The target is a bacterial 4-carboxymuconolactone decarboxylase, an enzyme involved in breaking down aromatic compounds. The site is largely helical and mixes charged side chains, many of them arginines, with nonpolar patches.

Target sequence: MPIEGFEAGLKVRREVLGDEYVDRAFEGVTDFDREFQEFVTATAWGQVWTRDGLSRRDRSLLNLGMLAALGKSTELATHIRAGLGNGVTPDEISEVFRQVFIYCGAPAARAARRIAKQVLRDQGVDA

The starting design is a 65-residue minibinder that meets this site with two helices and a C-terminal tail.

Starting sequence: DAIFEERLDFALKSTINSFIELVKALTGETPATPEQIIEKALNFADAIKDLIDVLEHGRDPDYDV

A model of the two together, with the target as the first chain:
């Protein structure tokens, strides 16, 4: 039975994270992992990211702050790439990390800046 | 596994680059205060921790939310 919101969620997920990333997330998965991926797509993307209460850009910036504060380096890298691909600027990313420094602490902000520098270097930006 | 290889490549590059930044500060190629040198050393240690995490868990399913 299809999960409500899956198709709308898949569309938004592809627009935010990019088609290549989403294709990889479904590539070679077992039935167990596919069910979880479908649930995430339908709920997070189909029922939260689709809402008008915050713009996708604002949600993206909020996500960077949360992932930086939680120390989720791999996920932070993914969302920095996504943000840059959707018009978030390096200056705006730096502003997010200033906010993280003030409210979450210097170690979290420093670690997040290292991840952002590597994403920018991978894209040919001098950082 | 393409996802694992991407995660490993990213972690390795971050480790190498953070090491280079630390060495440049230690040799004086990049001006740095003692506090800045300590920060670069912590960045390198964190990058190693991330690399070890990828080596141990980098094949786990990627659950993006």
């Amino acid at each position: 039975m299809p999960i409500e919101g899956f198709e709308a969620g898949l569309k938004v997920r592809r627009e935010v994270l990019g088609d290549e990333y989403v294709d990889r997330a479904f590539e070679g998965v077992t039935d167990f992992d596919r069910e979880f991926q479908e649930f995430v797509t339908a709920t997070a993307w189909g029922q939260v990211w689709t809402r008008d209460g915050l713009s996708r850009r604002d949600r993206s910036l909020l996500n960077l702050g949360m992932l930086a504060a939680l120390g989720k380096s791999t996920e932070l890298a993914t969302h920095i790439r996504a943000g840059l691909g959707n018009g978030v600027t390096p200056d705006e990313i730096s502003e997010v990390f200033r906010q993280v420094f003030i409210y979450c602490g210097a170690p979290a902000a420093r670690a997040a800046r290292r991840i952002a520098k590597q994403v920018l270097r991978d894209q040919g930006v001098d950082a | 596994d393409a996802i694992f290889e991407e995660r490993l490549d990213f972690a390795l590059k971050s480790t190498i680059n953070s090491f280079i930044e630390l060495v440049k500060a230690l040799t004086g190629e990049t001006p740095a205060t003692p506090e800045q040198i300590i920060e670069k050393a912590l960045n390198f240690a964190d990058a190693i921790k991330d690399l070890i995490d990828v080596l141990e868990h980098g094949r786990d399913p990627d659950y993006d939310v």

All structures and binding effects described here, however plausible, are computed predictions and have not been measured. Each round changes the template, the best design so far, and is compared with it.

## Round 1: Asn17Glu

Asn17, in the binder's first helix, hydrogen-bonds to target Gln118. With Asn17Glu, predicted binding is about the same, and the template stays. The glutamate forms a salt bridge with target Arg121, but binder Glu21 loses its own, so one ion pair may simply replace another.

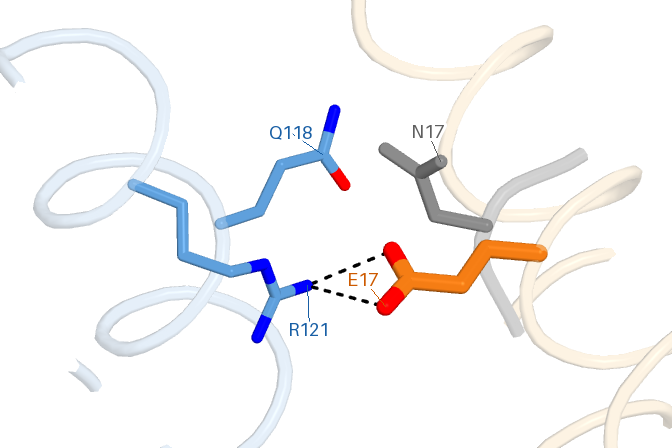
Asn17Glu near target Gln118 and Arg121, with the old side chain gray, the new one orange and target residues blue. Throughout, dashed lines are the polar contacts of just the one model drawn; the text follows the consensus of the predictions, so the two can differ.

## Round 2: Phe10Gln + Asn17Asp + Asn43Thr

Binder Phe10 lies against target Ala77, Ile115, Gln118 and Val119. Asn17 bonds to Gln118, while Asn43, in the second helix, hydrogen-bonds to target Arg110 and also touches Arg114.

The design ranks far lower and is dropped. No reliable complex emerges. Polar glutamine probably suits the mostly nonpolar patch poorly, although any of the three changes could contribute.

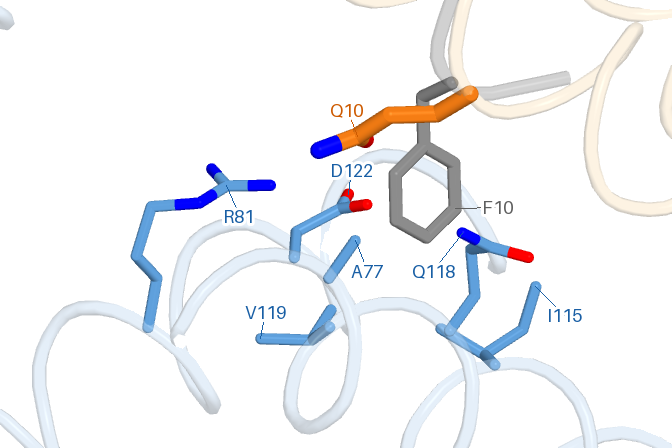
Phe10Gln with target Ala77, Ile115, Gln118 and Val119.

## Round 3: Arg7Phe + Phe10Tyr + Asn43Glu

Binder Arg7 rests on target Thr74, Phe10 covers the Ile115 patch, and Asn43 meets Arg110 and Arg114. Predicted binding is much weaker, so the template stands. The binder's placement is again uncertain. A tyrosine hydroxyl may be hard to bury here, but this round, like the previous one, also alters position 43, so Phe10 cannot be singled out.

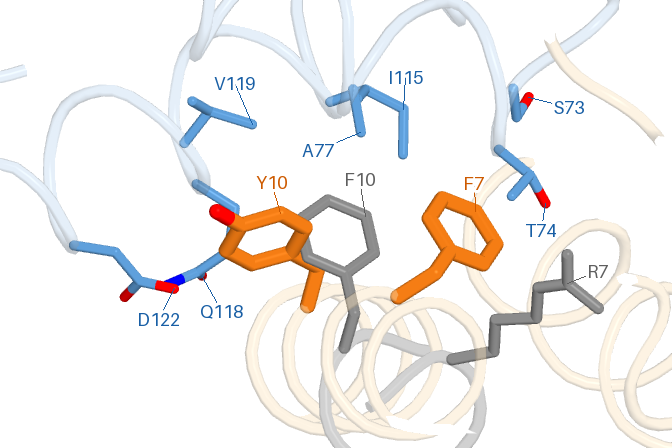
Phe10Tyr and Arg7Phe near target Thr74, Ala77, Ile115 and Val119.

## Round 4: Glu39Lys

Glu39, in the binder's second helix, only grazes target Arg110. The ranking hardly moves, and the change is not kept. Lysine is just as marginal a contact, which may explain why reversing the charge matters so little.

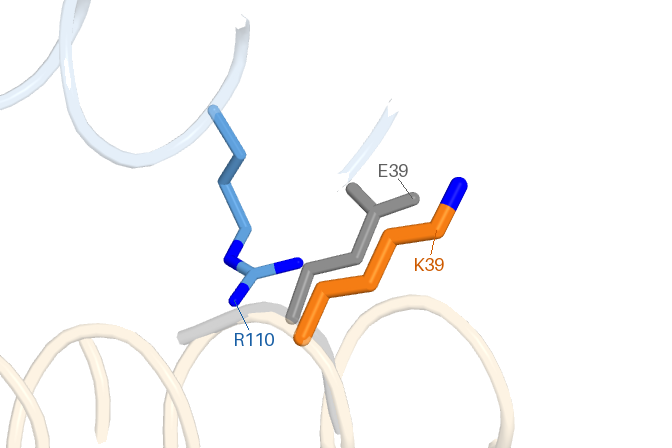
Glu39Lys beside target Arg110.

## Round 5: Glu39Met

The same glutamate at the edge of target Arg110 becomes methionine. The modelled interaction is essentially unchanged, as is the template. Methionine does settle against the arginine, but this peripheral contact appears to be worth little.

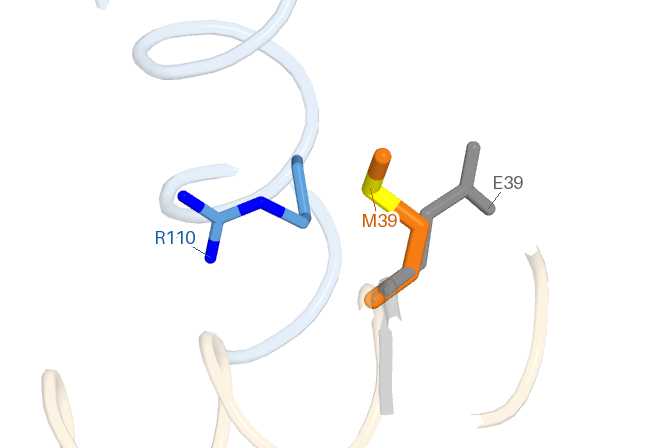
Glu39Met beside target Arg110.

## Round 6: Asn17Tyr

Binder Asn17, with its hydrogen bond to target Gln118, gives way to tyrosine. Predicted binding is stronger, and this design becomes the template.

The ring lies against target Arg121, which loses its salt bridge to binder Glu21. In the tail, Val65 gains contact with target Val40. An aromatic face can engage both the hydrocarbon stem and the flat charged end of arginine, which may be why tyrosine helps where glutamate does not.

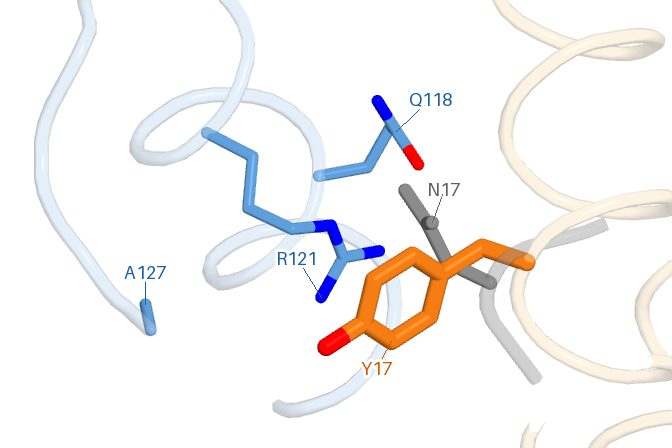
Asn17Tyr with target Gln118 and Arg121.

## Round 7: Asp64Ser

In the template, tail residue Asp64 makes a backbone hydrogen bond to target Arg13. The serine variant ranks level and is set aside. That bond survives, as one might expect of a main-chain contact, and new hydrogen bonds from neighbouring tail residues bring no clear benefit.

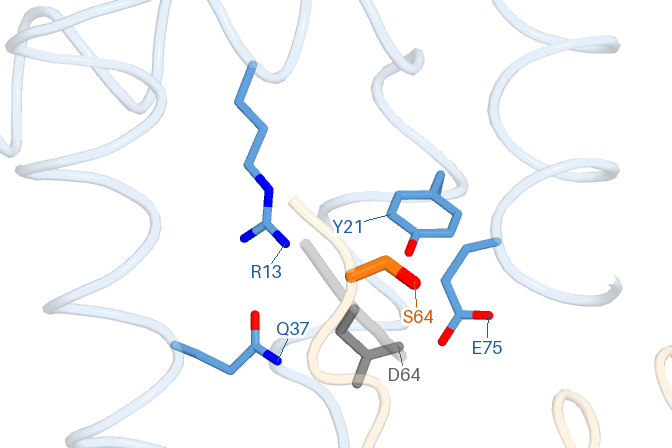
Asp64Ser near target Arg13, Tyr21 and Gln37.

## Round 8: Tyr17Asn + Leu42Glu

Binder Tyr17 leans on target Arg121, and Leu42, in the second helix, on Arg110. Together the changes are expected to hurt badly, and both are discarded.

The complex can no longer be modelled with confidence. This variant is simply the starting design with Leu42Glu, and the start does dock, so suspicion falls on the glutamate. Even beside an arginine, a negative charge seems a poor substitute for leucine's nonpolar packing.

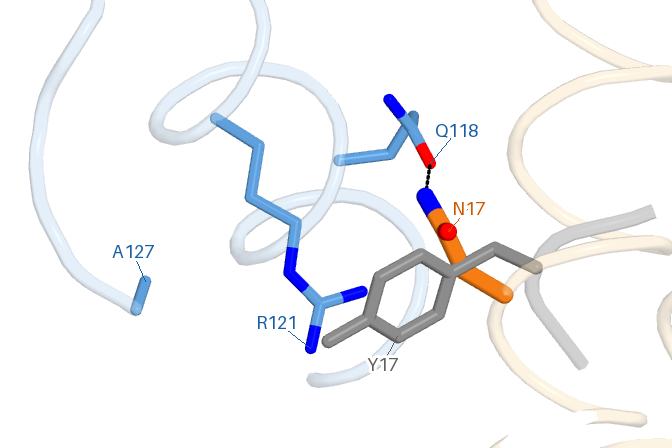
Tyr17Asn with target Gln118 and Arg121.

## Round 9: Ile3Phe + Asn43Asp + Tyr63Leu

Binder Ile3 touches target Arg24 and Ala25. Asn43 hydrogen-bonds to Arg110 and contacts Arg114, and Tyr63 in the tail rests on Thr74. The modelled interaction gets stronger, and all three changes enter the template.

Phe3 keeps the isoleucine's partners and adds target Tyr21, while the backbone of binder Ala2 bonds to Arg24. Asp43 forms a salt bridge with Arg110 as binder Asp46 loses one. Leu63 only brushes target Thr74 and Glu75. Broader aromatic packing and charge pairing are both plausible causes, but their shares cannot be separated here.

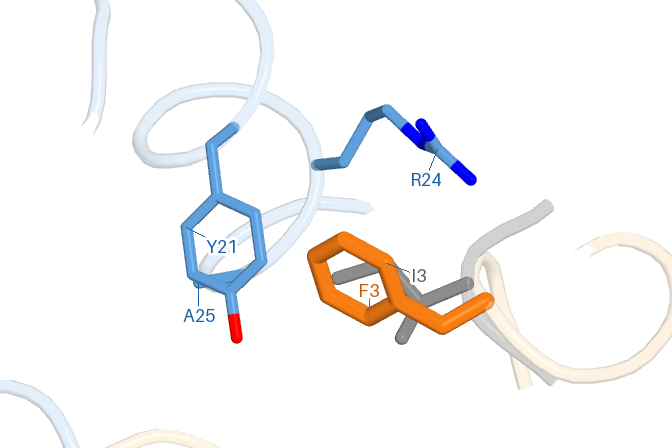
Ile3Phe with target Tyr21, Arg24 and Ala25.

## Round 10: Phe3Tyr + Ser18Lys

Binder Phe3 sits against target Tyr21, Arg24 and Ala25, and Ser18 just reaches Arg114. This pair ranks far lower and is rejected. No dependable binding arrangement is found. The hydroxyl might not fit at position 3, or the lysine might be repelled by Arg114, and either could be responsible.

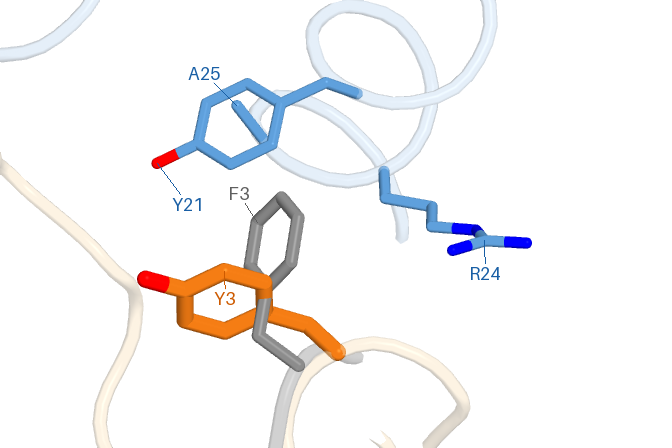
Phe3Tyr with target Tyr21, Arg24 and Ala25.

## Round 11: Asp62Met

Tail residue Asp62 touches target Phe36 and lies near the similarly charged Asp33. Predicted binding holds steady, so the template keeps its aspartate. Methionine retains the Phe36 contact and removes the like-charge pairing, suggesting that any repulsion at this loop position costs little.

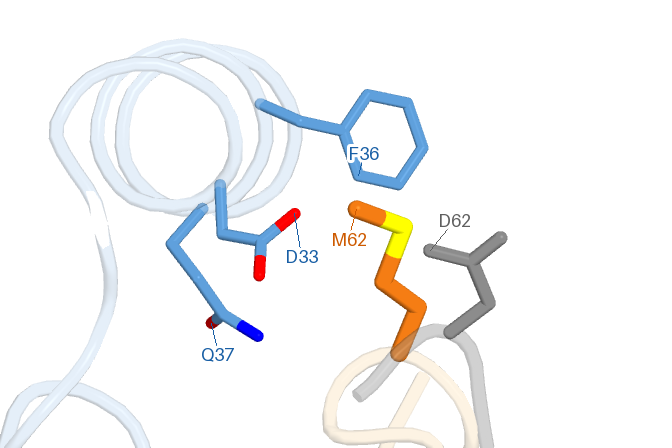
Asp62Met with target Asp33, Phe36 and Gln37.

## Round 12: Ile20Lys + Lys40Ala + Asp62Met

Binder Ile20 and Lys40 have no lasting contact with the target, while Asp62 sits by its Phe36 and Asp33. The combination is expected neither to help nor to hurt, and is not adopted. Met62 again meets Phe36, and the other two residues stay clear of the interface, consistent with their lack of effect.

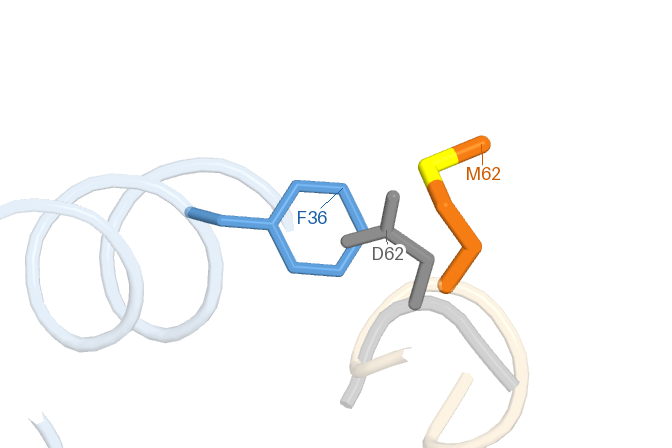
Asp62Met against target Phe36.

## Round 13: Asp9Glu + Asp62Met

Asp9, in the binder's first helix, makes no persistent target contact, and Asp62 again starts beside target Phe36 and Asp33. The design ranks higher and takes over as template.

Met62 rests on Phe36. Binder Asp46 regains its salt bridge with target Arg110, and Asp64 bonds to target Tyr21 and Gln37, while Pro61 loses its bond to Gln37. Since Asp62Met alone makes no difference, the gain appears to need Asp9Glu. Yet Glu9 stays off the target, so its own contacts offer no explanation. Glutamate's greater helix propensity is one possibility.

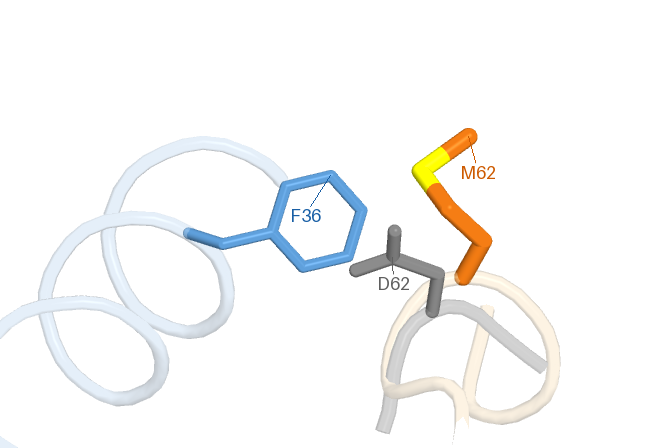
Asp62Met against target Phe36.

## Round 14: Leu63Tyr

In the current template, binder Leu63 nestles against target Thr74 and Glu75. Restoring tyrosine makes predicted binding weaker, so leucine stays. Tyr63 keeps both partners and makes a backbone hydrogen bond to target Tyr21, but binder Asp64 loses its bond to that residue. The bulkier ring may shift the tail unfavorably.

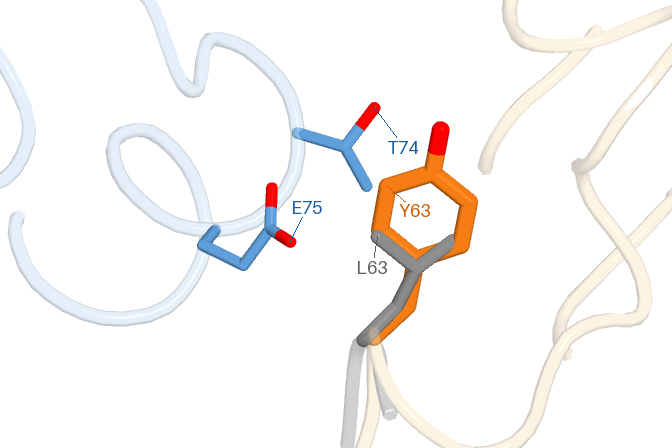
Leu63Tyr with target Thr74 and Glu75.

## Round 15: Tyr17Ala + Glu39Asp

Binder Tyr17 covers target Arg121, and Glu39 sits at the fringe of Arg110. The modelled interaction gets weaker, and neither change is kept. Ala17 scarcely reaches target Gln118 and Arg121, Asp39 remains marginal, and binder Glu21 pairs with target Lys117. Given the earlier tolerance at position 39 and the benefit of Asn17Tyr alone, losing the ring is the likelier cause.

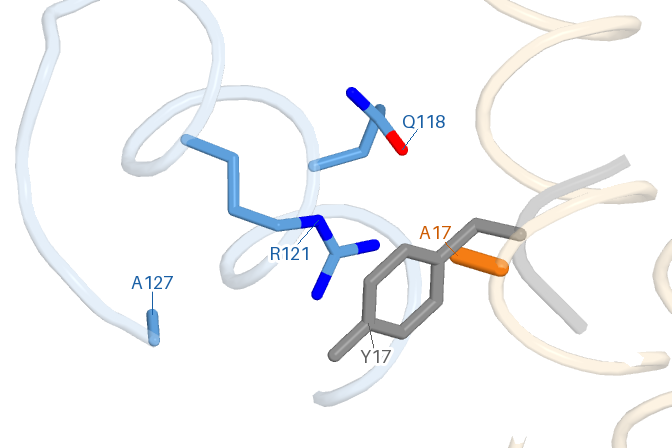
Tyr17Ala with target Gln118 and Arg121.

## Round 16: Glu6Arg

Glu6, in the binder's first helix, forms a salt bridge with target Arg24. Reversing its charge is expected to hurt, and the template is retained. Arg6 finds a new partner in target Glu20 but brings positive charge close to Arg24, which also loses its bond to the backbone of binder Ala2. The new salt bridge apparently fails to repay these losses.

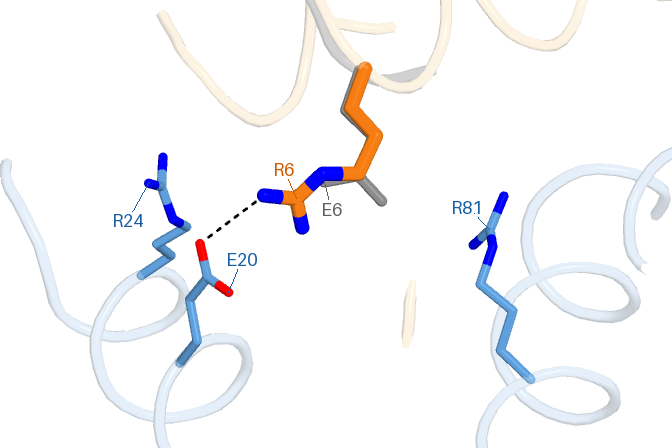
Glu6Arg with target Glu20 and Arg24.

## Round 17: Phe3Ile + Glu6Arg

Binder Phe3 contacts target Tyr21, Arg24 and Ala25, while Glu6 pairs with Arg24. The variant ranks lower and does not replace the template.

Ile3 touches target Glu20, Tyr21 and Arg24, and Arg6 again pairs with Glu20. Binder Asp1 now forms a salt bridge with Arg24, but Arg7 brings a like charge near it, and Asp46 loses its bridge to target Arg110. Glu6Arg is already unfavorable alone, so the isoleucine's part is unclear.

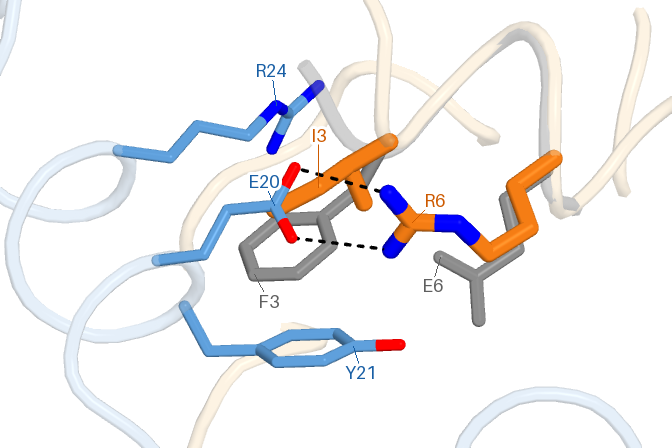
Phe3Ile and Glu6Arg near target Glu20, Tyr21 and Arg24, with the old binder laid onto the new pose.

## What the predictions favor

The best design comes from round 13 and carries Ile3Phe + Asp9Glu + Asn17Tyr + Asn43Asp + Asp62Met + Tyr63Leu. It ranks far higher than the start, and its interface is predicted with confidence.

Final sequence: DAFFEERLEFALKSTIYSFIELVKALTGETPATPEQIIEKALDFADAIKDLIDVLEHGRDPMLDV

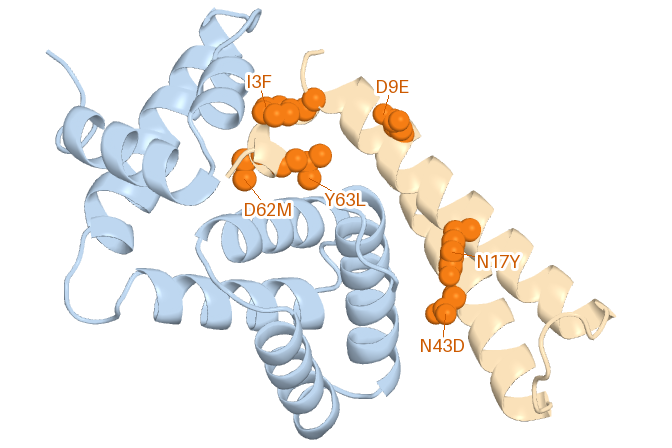
The final complex, with the target pale blue, the binder pale orange and side chains that differ from the start as orange spheres.

Along the binder's first helix, the predictions favor aromatic packing. The clearest case is Tyr17 against target Arg121. Phe10 on the Ala77, Ile115 and Val119 patch and Phe3 by target Tyr21, Arg24 and Ala25 also look worth keeping, though they are only tested alongside other changes.

The target's arginines call for both acidic and nonpolar partners. Binder Glu6 pairs with Arg24, Asp43 and Asp46 with Arg110, and Asp50 with Arg114, while Leu42 supplies packing against Arg110. In the tail, leucine is preferred to tyrosine at position 63, beside target Thr74 and Glu75. Binder positions 39, 62 and 64 tolerate the substitutions tried.

The predictions argue against arginine at binder position 6, glutamate at 42 and a small side chain at 17. More tentatively, they discourage added polarity at positions 3 and 10, and lysine at 18, next to target Arg114.